The binder, an antibody Fv, covers a patch of helices, strands and loops on a nucleotidyltransferase domain-containing protein from Chloroflexota. This surface mixes acidic side chains with arginines and a few hydrophobic residues. Every structure here is computed, and every statement about binding is inferred from those structures without any measurement.

Target sequence: MTRNKREMSLLPMMYGFAQQRKQLLEVELERLRNEMPQLGAMRVALTGDLVMGHVTPETPLELVVVQMTDEPFHRRADFWTTHLRPRIDTSFFVYTPEEYEELADSDPVLVAVEREGEVIIG

Starting binder: VH: QVQLQQSGPRLVRPSQTLSLTCAISGDSITNDTVRWNWIRQSPSRGLEWLGYTRYLDEWKNDYAVSVKSRITVNPDTSRNQFTLQLNSVTPEDTALYYCARKKGLRPDTYWGQGTLVTVSS VL: QSALTQPASVSGSPGQSITISCTGTSSDVGGVASVSWYQQHPDKAPKVLLYYVSKRPSGVSSRFSGSKSGNTASLTISGLQAEDQADYHCSSQARGFRWVFGGGTKLTVL

Predicted complex (target, then binder):
């Protein structure tokens, strides 16, 4: 087994990164709770790996945002990325209230939120 | 179409347990997009959410702080129904009780017909 | 006590406009949009009238409108009609799946 000192030495660091990552996600989440309503978020729900407890060094924030907007779907995340400047990898899935009601049973992201999402801004 | 049919006694003596049943048709109690709620209404306190049960990989409950020490909401999958149990009732628990089906975070709510429960000697 | 404060009663004459207030905190009204209004006629379960402060479900008259300023949400009924006589409840789901209700308001149409 000639690999590989580098991989063996990474295991404790990867464990430490997961714990540090969880703390970073929680700190960032609290910042977002304070800032997103001021920028027009009507509802924000957390989904994905953090809700399921699967925290790794790569675990992102995955947020469903309800917002009144005239922007096309593919441009909505840019507003949030630009104004929040997330400190960790964050995905924003932005829906209008009407879209949420229409798609809640069919859009895989909204189905996940309806089943097991965590509401952080209500 | 979803319908909720309530049943249970309408008179309960103080210190006893209030028990009401809500039978579900048109949906399954294990529908994992739905929470099965109890809500009550009295002239002095208006509408008051009591709690829910829901299935997601396992049964999960959440209860209002005001009744948490006395309440249990029990699912029954074989009968497709759920029950409210409220222990140690007092006359202040006299109310019109509703069961309600709430789908996730959406406004849609299906209500039972209501059961007026009187707590007195 | 109710977490959300509503007046116990309001009254108006046919054709007039009336407004019902619902006051809470920044965490359950002011900073969130999950405020809903319910109409309840005698011996009936409540029916959703508005959600997200001001959105009307299909089939609800445009005479019903909602707004929010600070920690107070408001329901306005314009062109008041006899069938509007009912109880009106505000609610919030700021913490997701828990419901918080106001104490309710009895509207009398004179």
């Amino acid at each position: 087994m000639t690999r590989n000192k580098r991989e063996m030495s990474l295991l404790p660091m990867m464990y430490g990164f997961a714990q540090q990552r969880k703390q970073l996600l929680e700190v960032e989440l609290e910042r977002l709770r304070n800032e997103m309503p001021q920028l027009g978020a009507m509802r924000v729900a957390l989904t994905g790996d953090l809700v399921m407890g699967h925290v790794t060094p790569e675990t992102p924030l995955e947020l469903v945002v309800v917002q009144m907007t005239d922007e096309p779907f593919h441009r909505r995340a840019d507003f949030w990325t630009t104004h929040l400047r997330p400190r960790i990898d964050t995905s924003f899935f932005v829906y209008t209230p009407e879209e949420y009601e229409e798609l809640a049973d069919s859009d895989p992201v909204l189905v996940a939120v309806e089943r097991e999402g965590e509401v952080i801004i209500g | 179409q979803v319908q909720l049919q309530q049943s249970g006694p309408r008179l309960v003596r103080p210190s006893q347990t209030l028990s009401l049943t809500c039978a579900i048709s048109g949906d399954s109690i294990t529908n994992d997009t739905v929470r099965w709620n109890w809500i009550r209404q009295s002239p002095s306190r208006g509408l008051e959410w009591l709690g829910y049960t829901r299935y997601l990989d396992e049964w999960k409950n959440d209860y209002a702080v005001s009744v948490k020490s006395r309440i249990t909401v029990n699912p029954d999958t074989s009968r497709n129904q759920f029950t409210l149990q409220l222990n140690s009732v007092t006359p202040e628990d006299t109310a019109l009780y509703y069961c309600a089906r709430k789908k996730g975070l959406r406004p849609d709510t299906y209500w039972g017909q209501g059961t007026l429960v009187t707590v007195s000697s | 006590q109710s977490a959300l404060t509503q007046p116990a009663s309001v009254s108006g004459s046919p054709g007039q406009s009336i407004t019902i207030s619902c006051t809470g905190t920044s965490s359950d009204v002011g900073g969130v949009a999950s405020v809903s209004w319910y109409q309840q006629h005698p011996d009936k379960a409540p029916k959703v009238l508005l959600y997200y402060v001001s959105k009307r479900p299909s089939g609800v008259s445009s005479r019903f409108s909602g707004s929010k300023s600070g920690n107070t949400a408001s329901l306005t009924i314009s062109g008041l009609q006899a069938e509007d006589q009912a109880d009106y409840h505000c609610s919030s789901q700021a913490r997701g799946f828990r419901w918080v209700f106001g104490g309710g308001t009895k509207l009398t149409v004179l």

Binder residues are marked HC (heavy chain) or LC (light chain), and unmarked residues belong to the target. Numbering runs sequentially along each chain. Each step is compared with the parent sequence, the best design so far.

Problem 1. HC G104 grazes E114, while HC R106 lies against Y100, E101 and A104 and forms salt bridges with D105 and E114. What does HC G104D/R106N do?

Solution. Predicted affinity falls, and the parent sequence stays. The variant has no reliable pose, but removing a cation and adding an acid probably suits this acidic patch poorly.

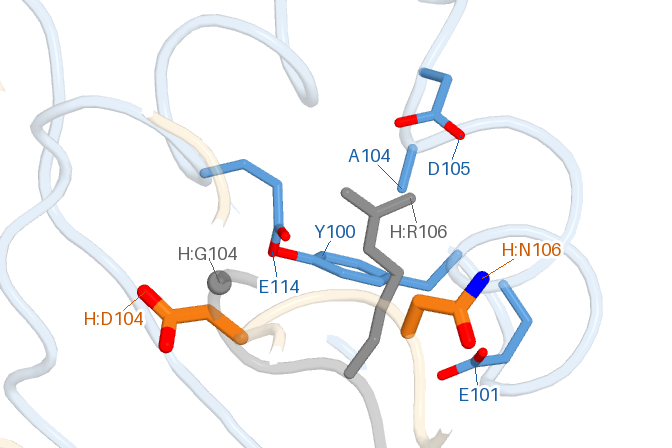
HC G104D/R106N, overlaid on the parent pose near Y100, E101, A104, D105 and E114, with old side chains gray, new ones orange and target residues blue. The close-ups each come from a single predicted structure, whose polar contacts are dashed; a bond that most other predictions lack is treated as absent in the text.

Problem 2. HC L105 rests on R43 and V119, and its backbone hydrogen-bonds to R43 and E114. LC A94 skims V119 and G122. How does HC L105F/LC A94G fare?

Solution. Predicted binding is reduced, so neither swap is kept. The new contacts are uncertain; a rigid ring may fit less well than leucine, or glycine may loosen its loop.

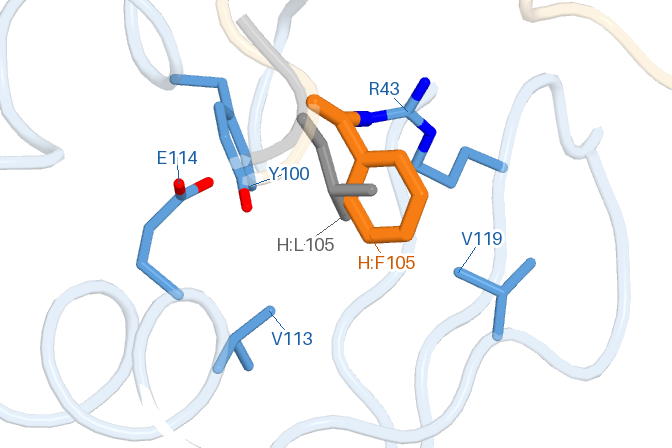
HC L105F beside R43, Y100, V113, E114 and V119.

Problem 3. HC R35 lightly touches E114 and R115, and HC R54 hydrogen-bonds to the R115 backbone. What follows from HC R35H/R54Q?

Solution. The pair gives a predicted loss and is dropped. No dependable pose emerges, though the shorter, largely neutral replacements may fail to reach the helix.

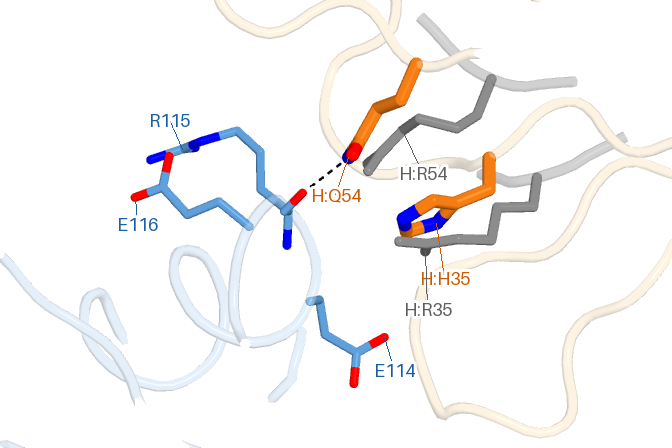
HC R35H/R54Q with E114, R115 and E116.

Problem 4. LC S34 hydrogen-bonds to the G122 backbone, and LC F97 just reaches G117. What is the effect of LC S34D/F97L?

Solution. Predicted affinity decreases, and the parent sequence stands. The variant cannot be placed with confidence. Aspartate lacks serine's hydroxyl donor, which could matter, but its effect cannot be separated from leucine's.

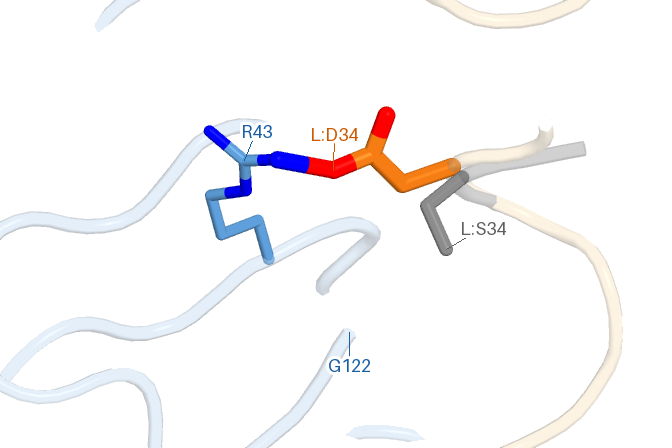
LC S34D near R43 and G122.

Problem 5. HC R35 brushes E114 and R115, while the framework residue LC Y51 leans on E101. How does HC R35K/LC Y51A compare?

Solution. It is predicted to diminish binding and is set aside. With the pose unresolved, either the lost aromatic surface or lysine's more limited hydrogen bonding could be responsible.

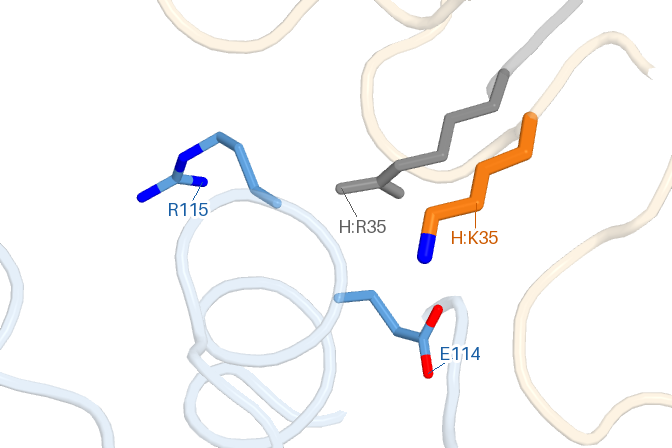
HC R35K next to E114 and R115.

Problem 6. The HC L105 side chain meets R43 and V119, and LC A33 sits against M42. What happens with HC L105S/LC A33V?

Solution. Predicted affinity falls, so the parent sequence remains. There is no trustworthy pose to inspect. Serine offers less hydrophobic surface, and valine might crowd M42.

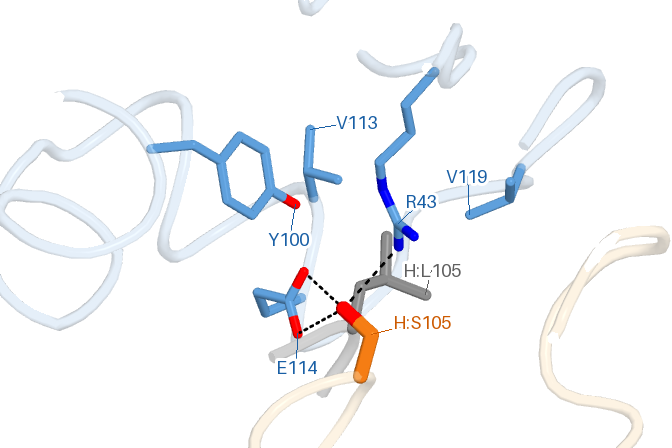
HC L105S among R43, Y100, V113, E114 and V119.

Problem 7. HC D32 lies against R115 in a salt bridge, and LC A94 has marginal contact with V119 and G122. What does HC D32S/LC A94G bring?

Solution. It brings a predicted loss and is discarded. Although the geometry is uncertain, serine cannot supply the charge that pairs with R115, a plausible cost.

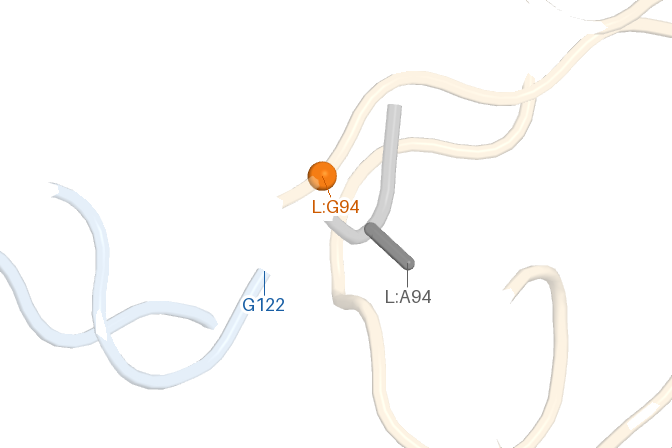
LC A94G near G122, overlaid on the parent pose.

Problem 8. HC R106 pairs with D105 and E114, while LC A94 skirts V119 and G122. Which way does HC R106L/LC A94G go?

Solution. Predicted binding is reduced, and the parent sequence is retained. No clear pose results, but leucine cannot form either salt bridge. LC A94G, present in three losing pairs and never tested alone, may also contribute.

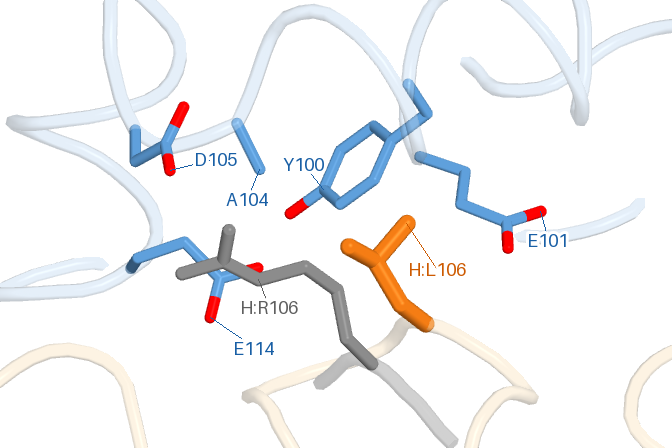
HC R106L with Y100, E101, A104, D105 and E114.

Problem 9. Two glycines make faint contacts, HC G104 with E114 and LC G96 with V119. What comes of HC G104E/LC G96M?

Solution. Predicted affinity decreases, so both glycines stay. The variant's placement is unsettled. These sites may have little room for side chains, and either acid tried at HC G104 could repel E114.

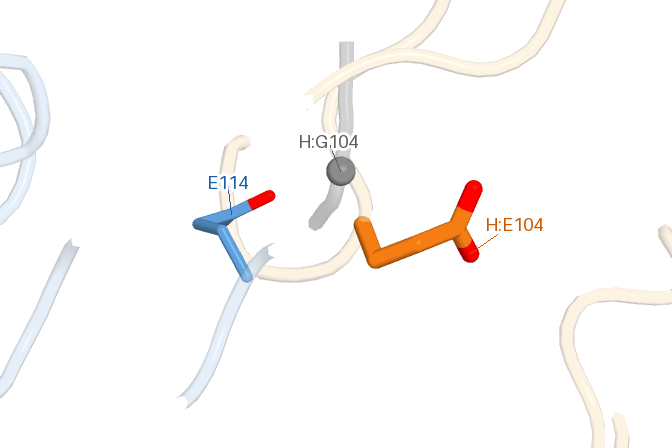
HC G104E beside E114.

Problem 10. HC T33 only grazes E114, as LC F97 does G117. What does HC T33V/LC F97R do?

Solution. Predicted affinity rises sharply, and this variant becomes the parent sequence. HC V33 nestles against E114 and R115, while LC R97 hydrogen-bonds to the backbones of V113, E114 and G117. Arginine probably suits the carbonyls exposed at this helix end, to which phenylalanine cannot donate, though valine may share the credit.

Elsewhere, HC R54 gains a salt bridge with E116, HC L105 trades packing against R43 for V113, and LC Y52 meets R43. HC P107 leaves E101, and LC S34 loses its hydrogen bond to G122.

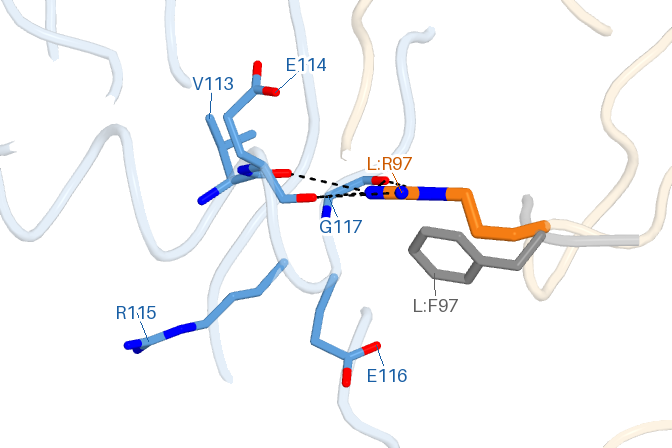
LC F97R with V113, E114, R115, E116 and G117, the earlier binder overlaid on the new pose.

Problem 11. HC V33 contacts E114 and R115. HC L105 rests on V113, E114 and V119, with its backbone hydrogen-bonded to E114. How does HC V33A/L105M fare?

Solution. The predicted loss is large, and neither swap is kept. No reliable pose is found. Alanine's smaller size and methionine's flexibility may both weaken the packing around E114.

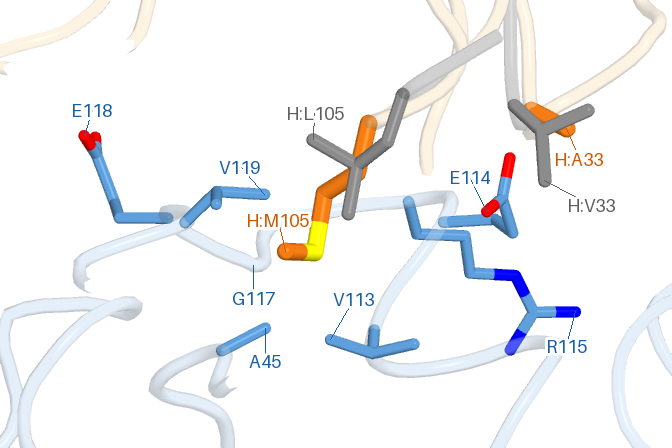
HC V33A/L105M on the parent pose, with A45, V113, E114, R115, G117, E118 and V119.

Problem 12. HC D32 forms a salt bridge with R115, and HC L56 lies against E116. What follows from HC D32R/L56V?

Solution. Predicted affinity falls steeply, leaving the parent sequence in place. The new contacts are unknown, but the charge reversal probably repels R115, and valine has less reach than leucine.

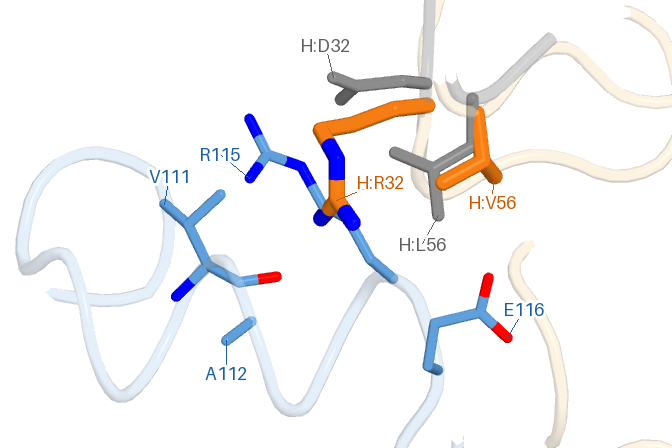
HC D32R/L56V on the parent pose, near V111, A112, R115 and E116.

Problem 13. HC L56 touches E116, while HC R106 bridges D105 and E114. What is the effect of HC L56V/R106N?

Solution. Predicted binding is greatly reduced, and the pair is dropped. The pose is indeterminate. Lost charge pairing is a likely cause, although HC L56V also appears in the previous loss.

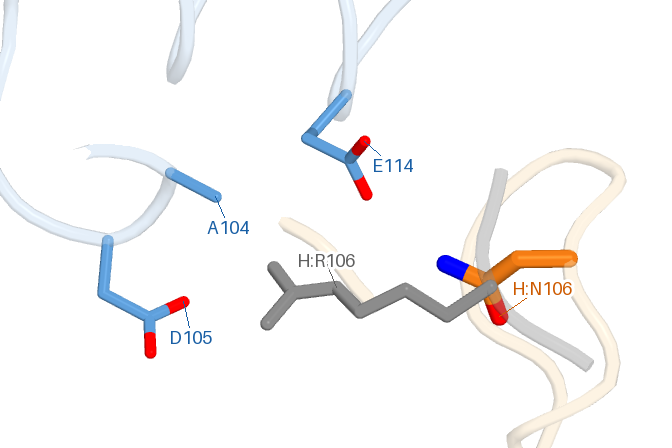
HC R106N on the parent pose, beside A104, D105 and E114.

Problem 14. HC R106 pairs with D105 and E114, and LC Y52 leans on R43 and V119. How does HC R106H/LC Y52I compare?

Solution. It is predicted to diminish binding severely and is not carried forward. No convincing pose appears. Like asparagine and leucine, the mostly neutral histidine probably cannot replace arginine's reach and charge; isoleucine also removes an aromatic face.

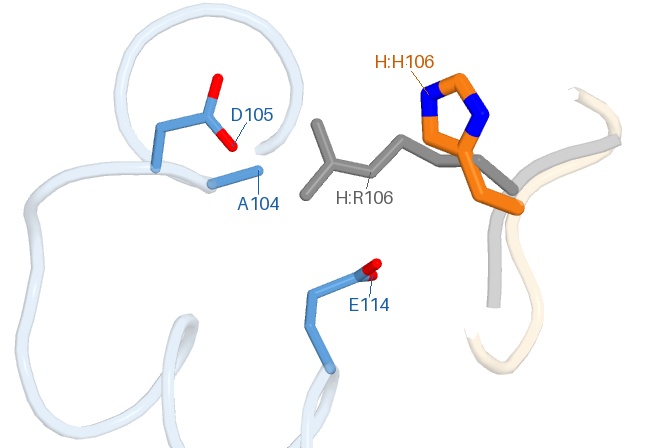
HC R106H on the parent pose, with A104, D105 and E114.

Problem 15. HC R54 engages the R115 backbone and the charge of E116, while LC Y52 contacts R43 and V119. What happens with HC R54K/LC Y52S?

Solution. Predicted affinity decreases sharply, so the parent sequence holds. The variant cannot be positioned reliably. Lysine may struggle to serve both partners, and serine gives up most of tyrosine's packing surface.

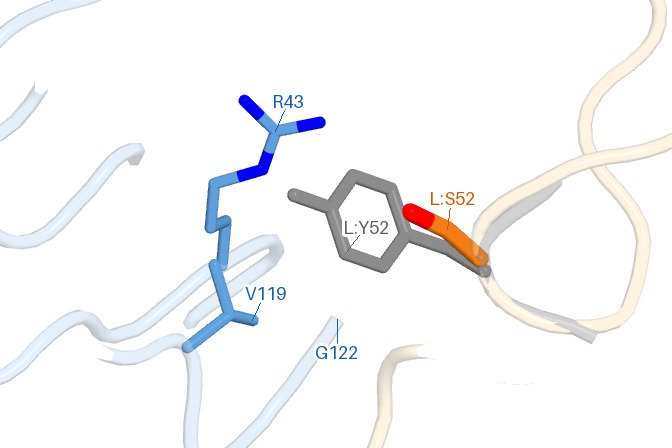
LC Y52S on the parent pose, near R43, V119 and G122.

Problem 16. HC D32 pairs with R115, and HC L105 sits against V113, E114 and V119. What does HC D32S/L105F bring?

Solution. It brings a large predicted loss and is discarded. The pose is again uncertain. Both swaps appear in earlier losses, consistent with a missing salt bridge, an ill-fitting ring or both.

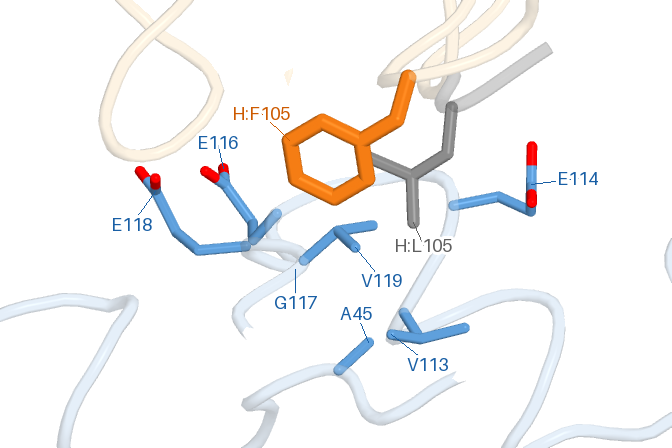
HC L105F on the parent pose, among A45, V113, E114, E116, G117, E118 and V119.

Problem 17. HC D32 pairs with R115. In this parent sequence, HC R35 hydrogen-bonds to the R115 backbone and forms a salt bridge with E116. What comes of HC D32E/R35E?

Solution. Predicted affinity increases, and both swaps are kept. HC E32 preserves the packing and salt bridge with R115, while HC E35 makes no consistent target contact. The pose shifts: HC D57 gains a salt bridge with R115, HC L56 meets R115, and LC Q93 reaches V119. The salt bridges from HC R54 to E116 and HC K103 to D105 disappear. More acidic surroundings for R115 may outweigh those losses, but the contacts do not show which swap is responsible.

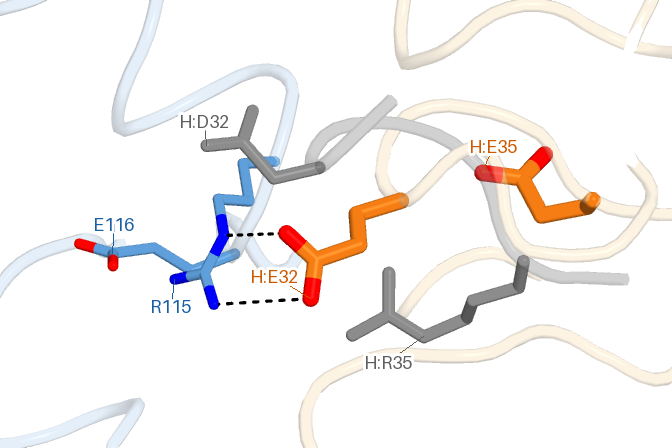
HC D32E/R35E with R115 and E116.

The best design overall comes from step 17 and carries HC D32E/T33V/R35E with LC F97R. It shows a large predicted gain over the start, and its interface is modelled with moderate confidence.

Final binder: VH: QVQLQQSGPRLVRPSQTLSLTCAISGDSITNEVVEWNWIRQSPSRGLEWLGYTRYLDEWKNDYAVSVKSRITVNPDTSRNQFTLQLNSVTPEDTALYYCARKKGLRPDTYWGQGTLVTVSS VL: QSALTQPASVSGSPGQSITISCTGTSSDVGGVASVSWYQQHPDKAPKVLLYYVSKRPSGVSSRFSGSKSGNTASLTISGLQAEDQADYHCSSQARGRRWVFGGGTKLTVL

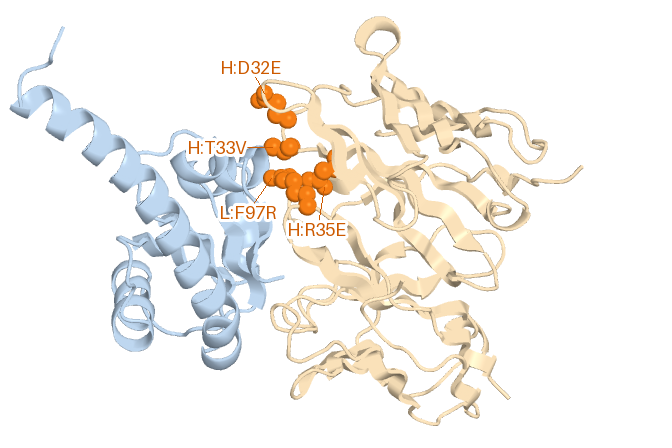
The final complex, with the target pale blue, the binder pale orange and side chains that differ from the start as orange spheres.

The predictions favor a binder that surrounds the target's helix end from V113 to G117, although paired swaps make each single-position preference an inference. They favor arginine at LC 97 for the backbone there, and an acid at HC 32 with valine at HC 33 for R115, supported by HC R54, HC L56 and HC D57. Alongside, they favor arginine at HC 106 for D105 and E114, leucine at HC 105 against V119, and tyrosine at LC 52 against R43, V66 and P97. HC 35 need not contact the target.

The predicted losses argue against removing the charge at HC 32 or HC 106, placing an acid at HC 104, trimming the tyrosines at LC 51 and LC 52, or replacing HC L105 with phenylalanine, serine or methionine.